User: The target is a glycosyltransferase from Escherichia coli: NNNESSFGQTDKEILKLLFVGRLSEQKNLDDIIRISQLLRDKGIFFLWKVVGKGPLENTFKDLIREHNFQESIVMCGSSHDIENYYKWADITTLVSHYEGLPNVLLESISHRTPCVSYDCPTGPSEIIIHEKNGILVPQYDVNNFYQSLIRVKELNLKNDNIEKTLMKFSEKKVCDE

The starting minibinder is: MELSPEIKEEIEELKAEPTQENIAKLYFIRAKIGEELGEDGLSDEQDIQLAELRREFRESGGSMSFEEFVKRVFEIFEQ

Co-folded model of the target and the binder:
């Protein structure tokens, strides 16, 4: 069957994005909407699974509806089996106003899923190694965030052993002293 | 609530130049204030109010000044 020769036809690969965390003001859910608007404007198909609960659940649900993202942004509630979400995702995302120690990034990388995160105070800059396990984005730069999602997907980091960036980085620093 | 001299000075510096980075520093100041009060965070109502205020500030097109934004953030903290 030769109908598969293409007129530039490609199966558009859906971008699988993951958020894990409390649905609170700290996590800056508005920027999920703003980044989604950029993805849609550029014709990029995506599915953004949002795992968690919190005080802003209804507010975020209303924003999803208001901007017509019901089919692209899915609120999943809490999960006992978070590892399957990390394995499903192409990229774990973090757009927080601030963090202490963002365990979500450590957990994602340990499950071989790269991250794109704002460089917020504090923590992401200590975890993310440029184009090895993710990309660190200047805080609130939604255009750079969108571009970084595409770049990380193009690098196909899930096939690499990125979980070793957590162990080898720490072990190498200690040994070099 | 009485702010430490260090925090008061940071707020004055932020008021002088309301950039995206300085707005992020306001959120960090909020976290420090919560820690100093021995509280882990905000009530659900405060979370909702701050999210709405931030959206309002962003969408204001400049009609809400940075000084007014900061004033309203601290009013929410005091609830």
């Amino acid at each position: 069957n030769n109908n598969e020769s293409s007129f530039g036809q490609t199966d558009k690969e859906i971008l699988k994005l993951l958020f894990v965390g409390r649905l609170s003001e700290q996590k800056n859910l508005d920027d999920i909407i703003r980044i989604s608007q950029l993805l849609r404007d550029k014709g990029i198909f995506f599915l953004w699974k949002v795992v968690g609960k919190g005080p802003l659940e209804n507010t975020f649900k209303d924003l999803i509806r208001e901007h017509n993202f019901q089919e692209s942004i899915v609120m999943c509630g809490s999960s006992h089996d978070i590892e399957n979400y990390y394995k499903w995702a192409d990229i774990t995302t973090l757009v927080s106003h601030y963090e202490g120690l963002p365990n979500v990034l450590l957990e994602s990388i340990s499950h071989r899923t790269p991250c794109v995160s704002y460089d917020c105070p504090t923590g992401p800059s200590e975890i993310i190694i440029h184009e090895k396990n993710g990309i660190l984005v200047p805080q609130y730069d939604v255009n750079n965030f969108y571009q970084s999602l595409i770049r990380v997907k193009e690098l196909n980091l899930k096939n690499d052993n990125i979980e070793k960036t957590l162990m080898k980085f720490s072990e190498k620093k200690v040994c070099d002293e | 609530m009485e702010l430490s001299p260090e925090i008061k000075e940071e707020i004055e510096e932020l008021k002088a130049e309301p950039t995206q980075e300085n707005i992020a520093k306001l959120y960090f100041i909020r976290a420090k204030i919560g820690e100093e009060l021995g509280e882990d965070g905000l009530s659900d109502e405060q979370d909702i109010q701050l999210a709405e205020l931030r959206r309002e500030f962003r969408e204001s097109g400049g009609s809400m000044s940075f000084e007014e934004f900061v004033k309203r953030v601290f009013e929410i903290f005091e609830q």

Where is the site?

Reply: It spans the target's helical residues Glu25, Asp30, Asp31, Arg34, Thr59 and Leu63, and its loop residues Arg22, Ser24, Pro55, Leu56, His97, Tyr98, Pro121, Gln139 and Tyr140. All structures and binding effects here are model predictions, not experimental findings. Each design modifies the incumbent, the best so far, and is compared with it.

User: The starting binder has no reliable pose, so its contacts are unknown. Does binding get worse or better with Arg55 to His, in its third helix?

Reply: Worse, most likely. The model still cannot place the binder, so no contact explains the drop. The start remains the incumbent.

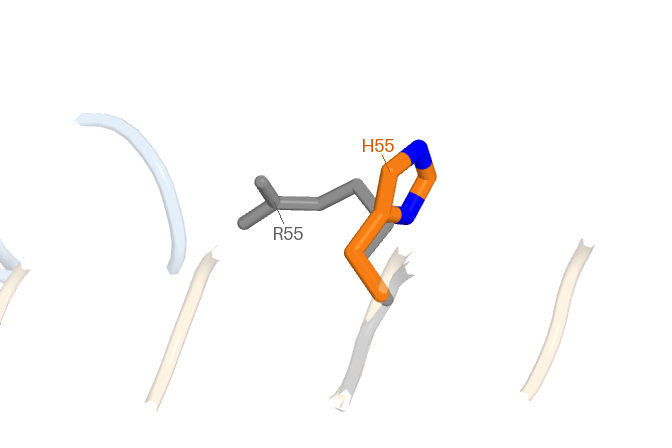
Arg55 to His, overlaid with the old side chain gray and the new one orange; target residues, blue in close-ups, are too distant to appear. Each close-up shows one of several predicted models, with close polar atoms joined by dashes; only those that persist from model to model count as bonds in the text.

User: Is binding impaired by Glu52 to Ala, in the same helix, again with no known contacts?

Reply: No, it's predicted to be enhanced, and this becomes the incumbent. The binder now settles into a pose, though Ala52 makes no lasting target contact. The benefit may be indirect: alanine favors helices, and losing a negative charge could ease the approach to the site's acidic residues.

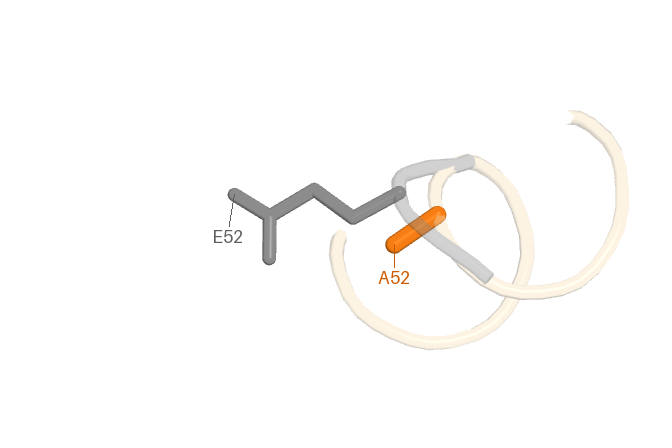
Glu52 to Ala, with no target residue near enough to draw.

User: Next are Ala24 to Asn in helix two and Arg54 to Phe in helix three. Ala24 rests on the target's Pro121, while Arg54 lies against His97 and forms a salt bridge with Glu25. Is the effect on affinity enhancing, neutral or detrimental?

Reply: Neutral, by prediction, so the incumbent stays. Asn24 only grazes the target's Gln139, and Phe54 lies against His97 and Tyr140. Aromatic packing may make up for the lost salt bridge.

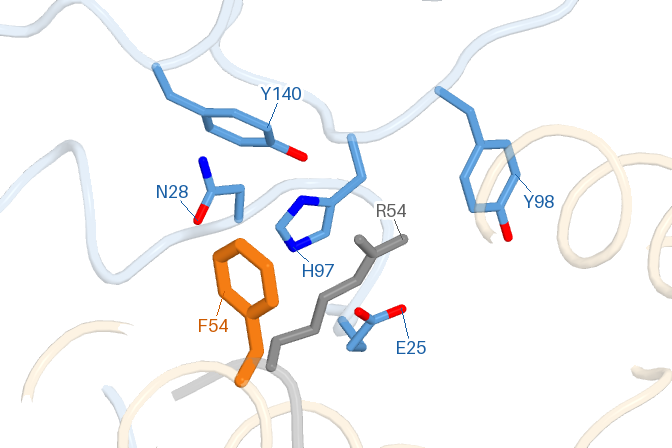
Arg54 to Phe, with the target's Glu25, His97, Tyr98 and Tyr140.

User: Would Asp47 to Ser with Ala51 to Phe, both in helix three, disrupt binding? Asp47 pairs with the target's Arg22, touches Ser24 and Pro55, and hydrogen-bonds to Glu25's backbone, close to that residue's negative charge. Ala51 touches the target's Glu25 and Leu56.

Reply: No, predicted binding looks undisturbed, and the incumbent stands. Ser47 keeps the hydrogen bond, while Phe51 reaches the target's Leu29, Asp30, Leu56, Thr59 and Leu63. There seems to be room for a ring, but the pair brings no net gain.

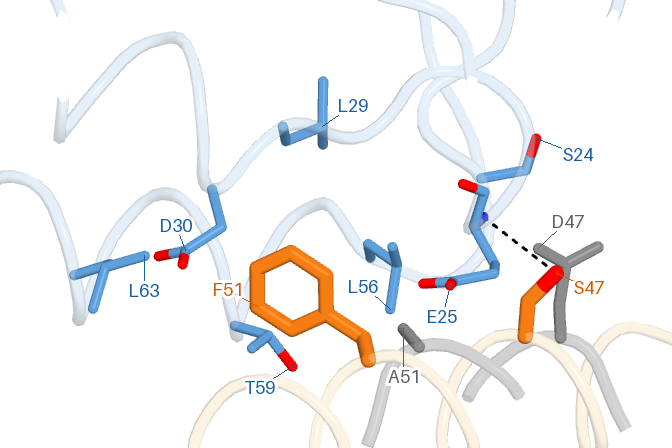
Asp47 to Ser and Ala51 to Phe, with the target's Glu25, Leu56, Thr59 and Leu63.

User: Both Arg55 and Arg58 in helix three form salt bridges with the target's Asp30, and Arg58 also lies against its like-charged Arg34. Is binding worse or better with Arg55 to Phe plus Arg58 to Tyr?

Reply: Much worse, most likely, and the pair is dropped. No dependable pose remains. Neither ring can balance Asp30's charge, a plausible cause, though the two changes cannot be separated.

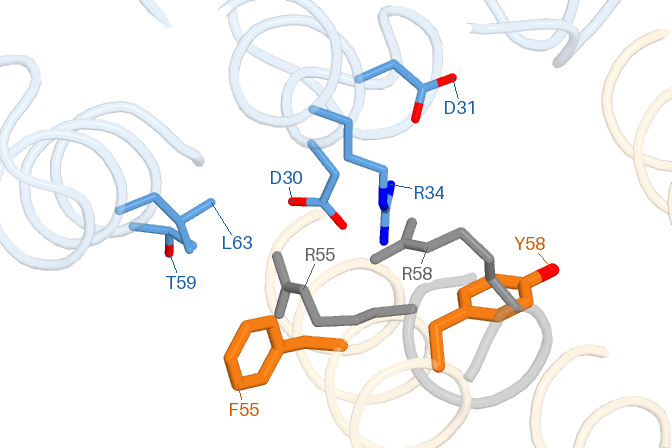
Arg55 to Phe and Arg58 to Tyr, with the target's Asp30, Asp31 and Arg34.

User: Is binding impaired by Asp47 to Asn with Ser63 to Ala? Asp47 still sits between the target's Arg22 and Glu25, and Ser63 is a loop residue with no regular target contact.

Reply: No, the model has it enhanced, and both changes enter the incumbent. Asn47 gives up the salt bridge to the target's Arg22 but keeps Ser24, Pro55 and the bond to Glu25's backbone. Ala63 makes no steady contact. A neutral amide may preserve the fit without repelling Glu25, although this pair alone cannot assign the credit.

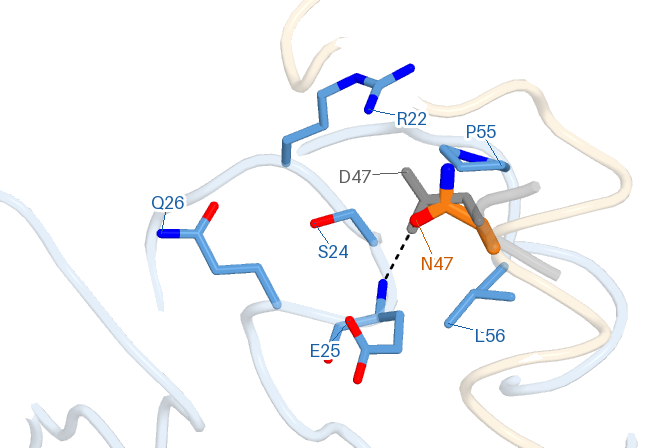
Asp47 to Asn, with the target's Arg22, Ser24, Glu25 and Pro55.

User: Ile48, in helix three, leans on the target's Leu56. How would you classify Ile48 to Val: enhancing, neutral or detrimental?

Reply: Neutral in the model, so Ile48 stays. Valine also reaches Leu56, suggesting that isoleucine's extra carbon adds little.

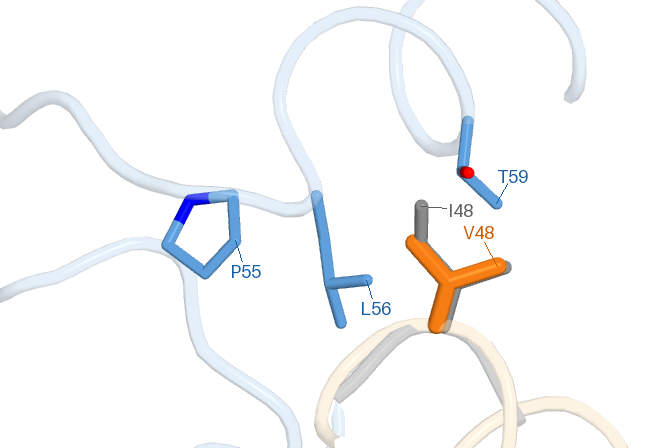
Ile48 to Val, with the target's Pro55, Leu56 and Thr59.

User: Would Asn47 to Glu with Arg55 to Lys disrupt binding? Asn47 holds the target's Ser24, Pro55 and Glu25 backbone, and Arg55 pairs with Asp30.

Reply: Yes, predicted binding is severely disrupted, and neither change is kept. Glu47 gains a salt bridge to the target's Arg22, but Lys55 hardly reaches Asp30. Either the acid near Glu25 or lysine's shorter reach could be responsible.

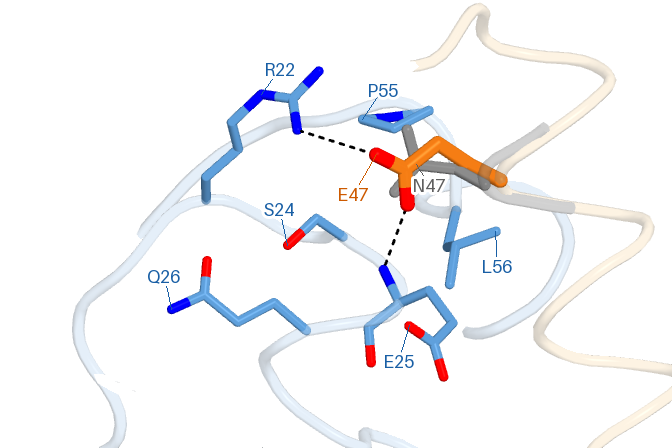
Asn47 to Glu, with the target's Arg22, Ser24, Glu25 and Pro55.

User: The binder's loop residue Asp40 forms a salt bridge with the target's Arg22, as Arg55 does with Asp30. Is binding worse or better with Asp40 to Glu plus Arg55 to Tyr?

Reply: Far worse, most likely, leaving the incumbent in place. The model finds no trustworthy pose. Glu40 retains its charge while Tyr55 has none, so I suspect position 55, though the longer loop side chain could also matter.

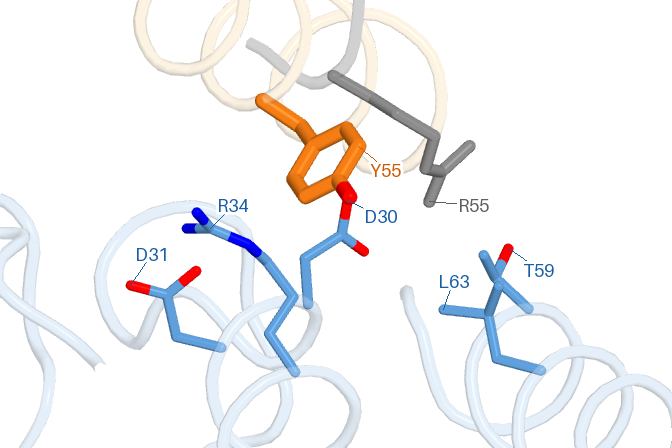
Arg55 to Tyr, laid onto the incumbent's pose, with the target's Asp30, Asp31 and Arg34.

User: Is binding impaired by Glu39 to Ala with Arg55 to Asp? Glu39, in the same loop, also pairs with the target's Arg22, and Arg55 still meets Asp30.

Reply: Yes, heavily impaired by prediction, so both are discarded. The binder's placement again becomes uncertain. The changes remove two salt bridges and would put an acid opposite Asp30, any of which could hurt.

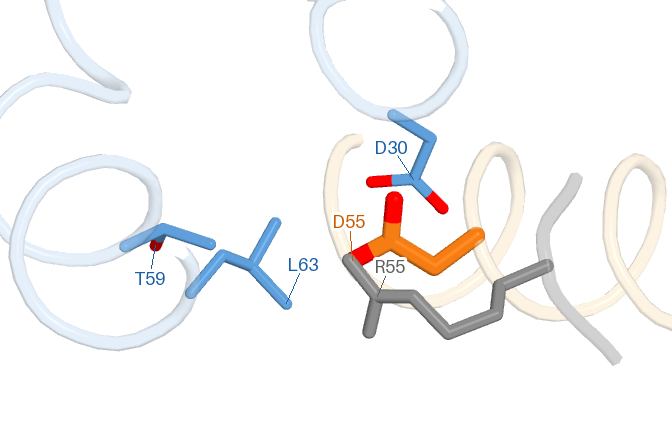
Arg55 to Asp, laid onto the incumbent's pose, with the target's Asp30, Thr59 and Leu63.

User: Now take Asn47 to Asp alone, replacing the amide that touches the target's Ser24, Pro55 and Glu25 backbone. Enhancing, neutral or detrimental?

Reply: Strongly detrimental, the model says, so Asn47 stays. Asp47 keeps those contacts and also presses against the target's Glu25, where like charges probably repel. Since Ala63 is present in both designs, this points to asparagine as the source of the earlier gain.

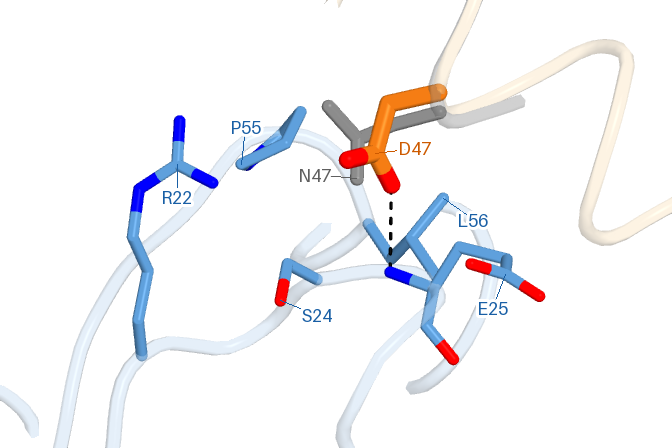
Asn47 to Asp, with the target's Arg22, Ser24, Glu25 and Pro55.

User: Would Phe28 to Glu with Gly34 to Ala, both in helix two, disrupt binding? Phe28 rests on the target's Gly100, and Gly34 has no consistent contact.

Reply: No, the pair greatly enhances predicted binding and gives a new incumbent. Glu28 lies against the target's Pro121, and Ala34 against Tyr98. The binder's Tyr27 gains the target's His97, while its Arg30 touches Tyr98 and takes over the Glu25 salt bridge from Arg54. Alanine may steady the helix, and removing the ring may let it seat differently, but neither change is tested alone.

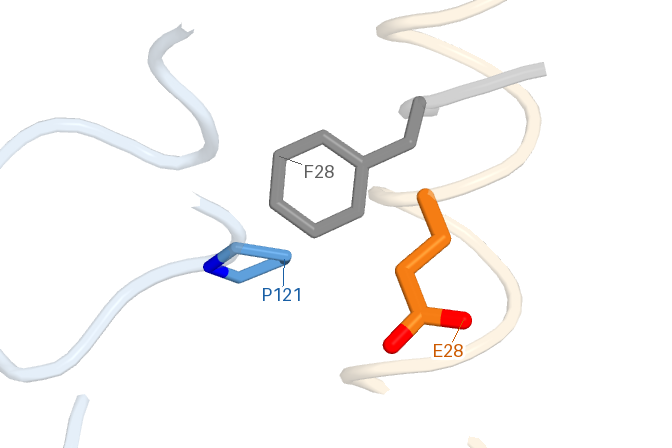
Phe28 to Glu, with the old binder laid onto the new pose beside the target's Pro121.

User: Neither Glu35 in helix two nor Val70 in helix four keeps contact with the target. Is binding worse or better with Glu35 to Lys plus Val70 to Ala?

Reply: Most likely neither, so the incumbent holds. Lys35 reaches the target's Gly100, Ala70 makes no steady contact, and the pose shifts. The binder's Ala31 and Ala34 leave the target's Tyr98 and Arg30 loses its salt bridge, but Asp40 hydrogen-bonds to Tyr98 and Ala31 finds Pro121. These trades seem to cancel.

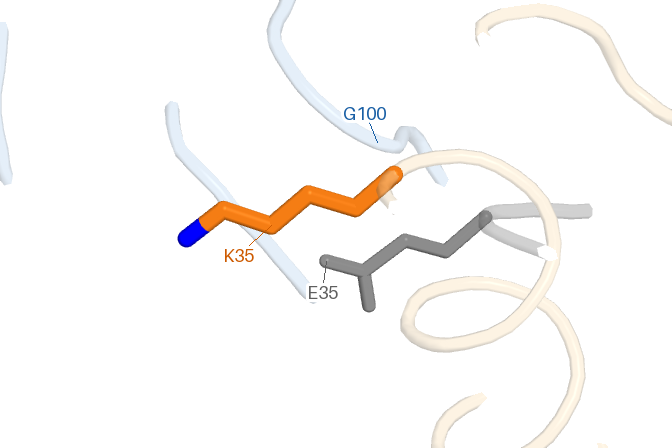
Glu35 to Lys, with the old binder laid onto the new pose beside the target's Gly100.

User: Is binding impaired by Gln20 to Glu with Asn47 to Asp? Gln20, in helix two, just brushes the target's Gln139, and Asn47 contacts Pro55 and Glu25's backbone.

Reply: Yes, it's predicted to be badly impaired, and neither change carries forward. Glu20 has no lasting contact. Asp47 pairs with the target's Arg22 but again crowds Glu25, and the binder's Glu28 and Ala34 lose their contacts. This fits the earlier penalty for Asp47, though Glu20 may contribute.

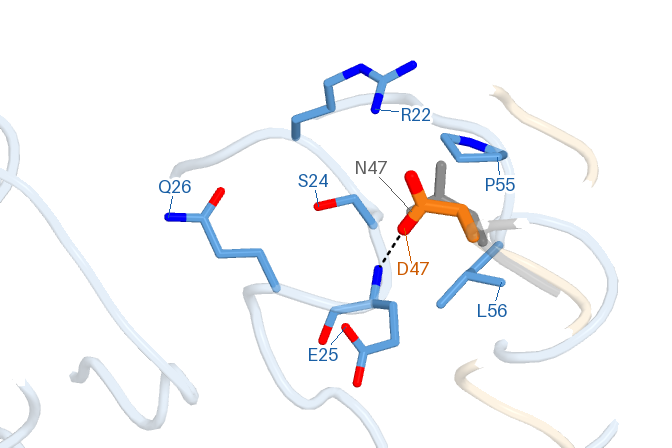
Asn47 to Asp, with the target's Arg22, Glu25, Gln26 and Pro55.

User: Ile48 still rests on the target's Leu56. Is Ile48 to Leu enhancing, neutral or detrimental?

Reply: Markedly detrimental by prediction, so Ile48 remains. Leu48 still touches Leu56, while the binder's Asp44 gains the target's Arg22 and its Arg58 slips off Arg34. These contacts hardly explain so large a drop. Since valine is tolerated, branching next to the backbone may matter.

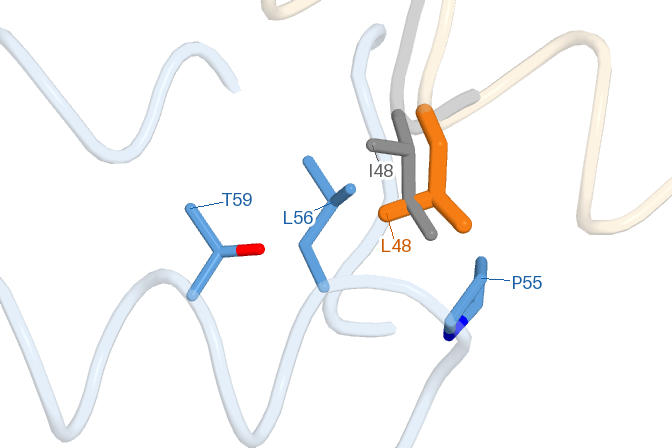
Ile48 to Leu, with the target's Pro55, Leu56 and Thr59.

User: Which design is best overall, and what does this target want?

Reply: The best carries Phe28 to Glu, Gly34 to Ala, Asp47 to Asn, Glu52 to Ala and Ser63 to Ala. It is predicted to bind far better than the start, with a confidently modelled interface: MELSPEIKEEIEELKAEPTQENIAKLYEIRAKIAEELGEDGLSDEQNIQLAALRREFRESGGAMSFEEFVKRVFEIFEQ

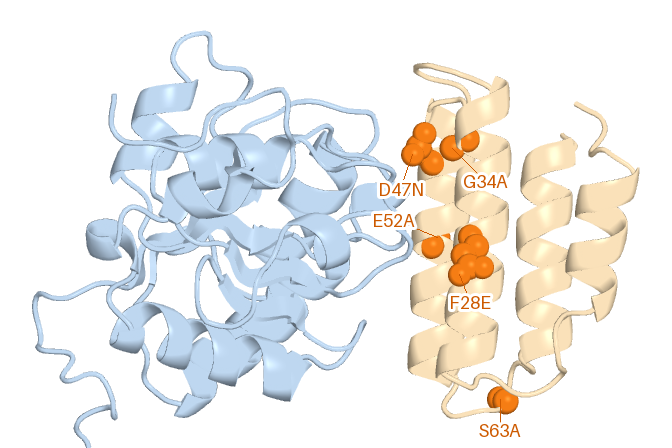
The final complex, with the target pale blue, the binder pale orange and side chains that differ from the start as orange spheres.

The predictions favor two binder helices sharing the interface. On helix two, Ile23 meets the target's Tyr140, Tyr27 covers His97, Tyr98 and Pro121, and Glu28 adjoins Pro121. Small alanines at 31 and 34 fit against the target's Tyr98, and Arg30 pairs with Glu25. In the following loop, Asp40 answers the target's Arg22.

On helix three, they favor neutral Asn47 bonding to the target's Glu25 backbone, isoleucine or valine at 48 against Leu56, and alanine at 52. Arg54 lies on the target's His97 and Tyr140, and Arg55 and Arg58 pair with Asp30. Phenylalanine appears tolerated at 51 or 54, each tried only alongside another change.

They argue against an acid at 47, even one that reaches the target's Arg22, and against leucine at 48. Every design replacing Arg55 also fares worse in the model, although only histidine is tried alone.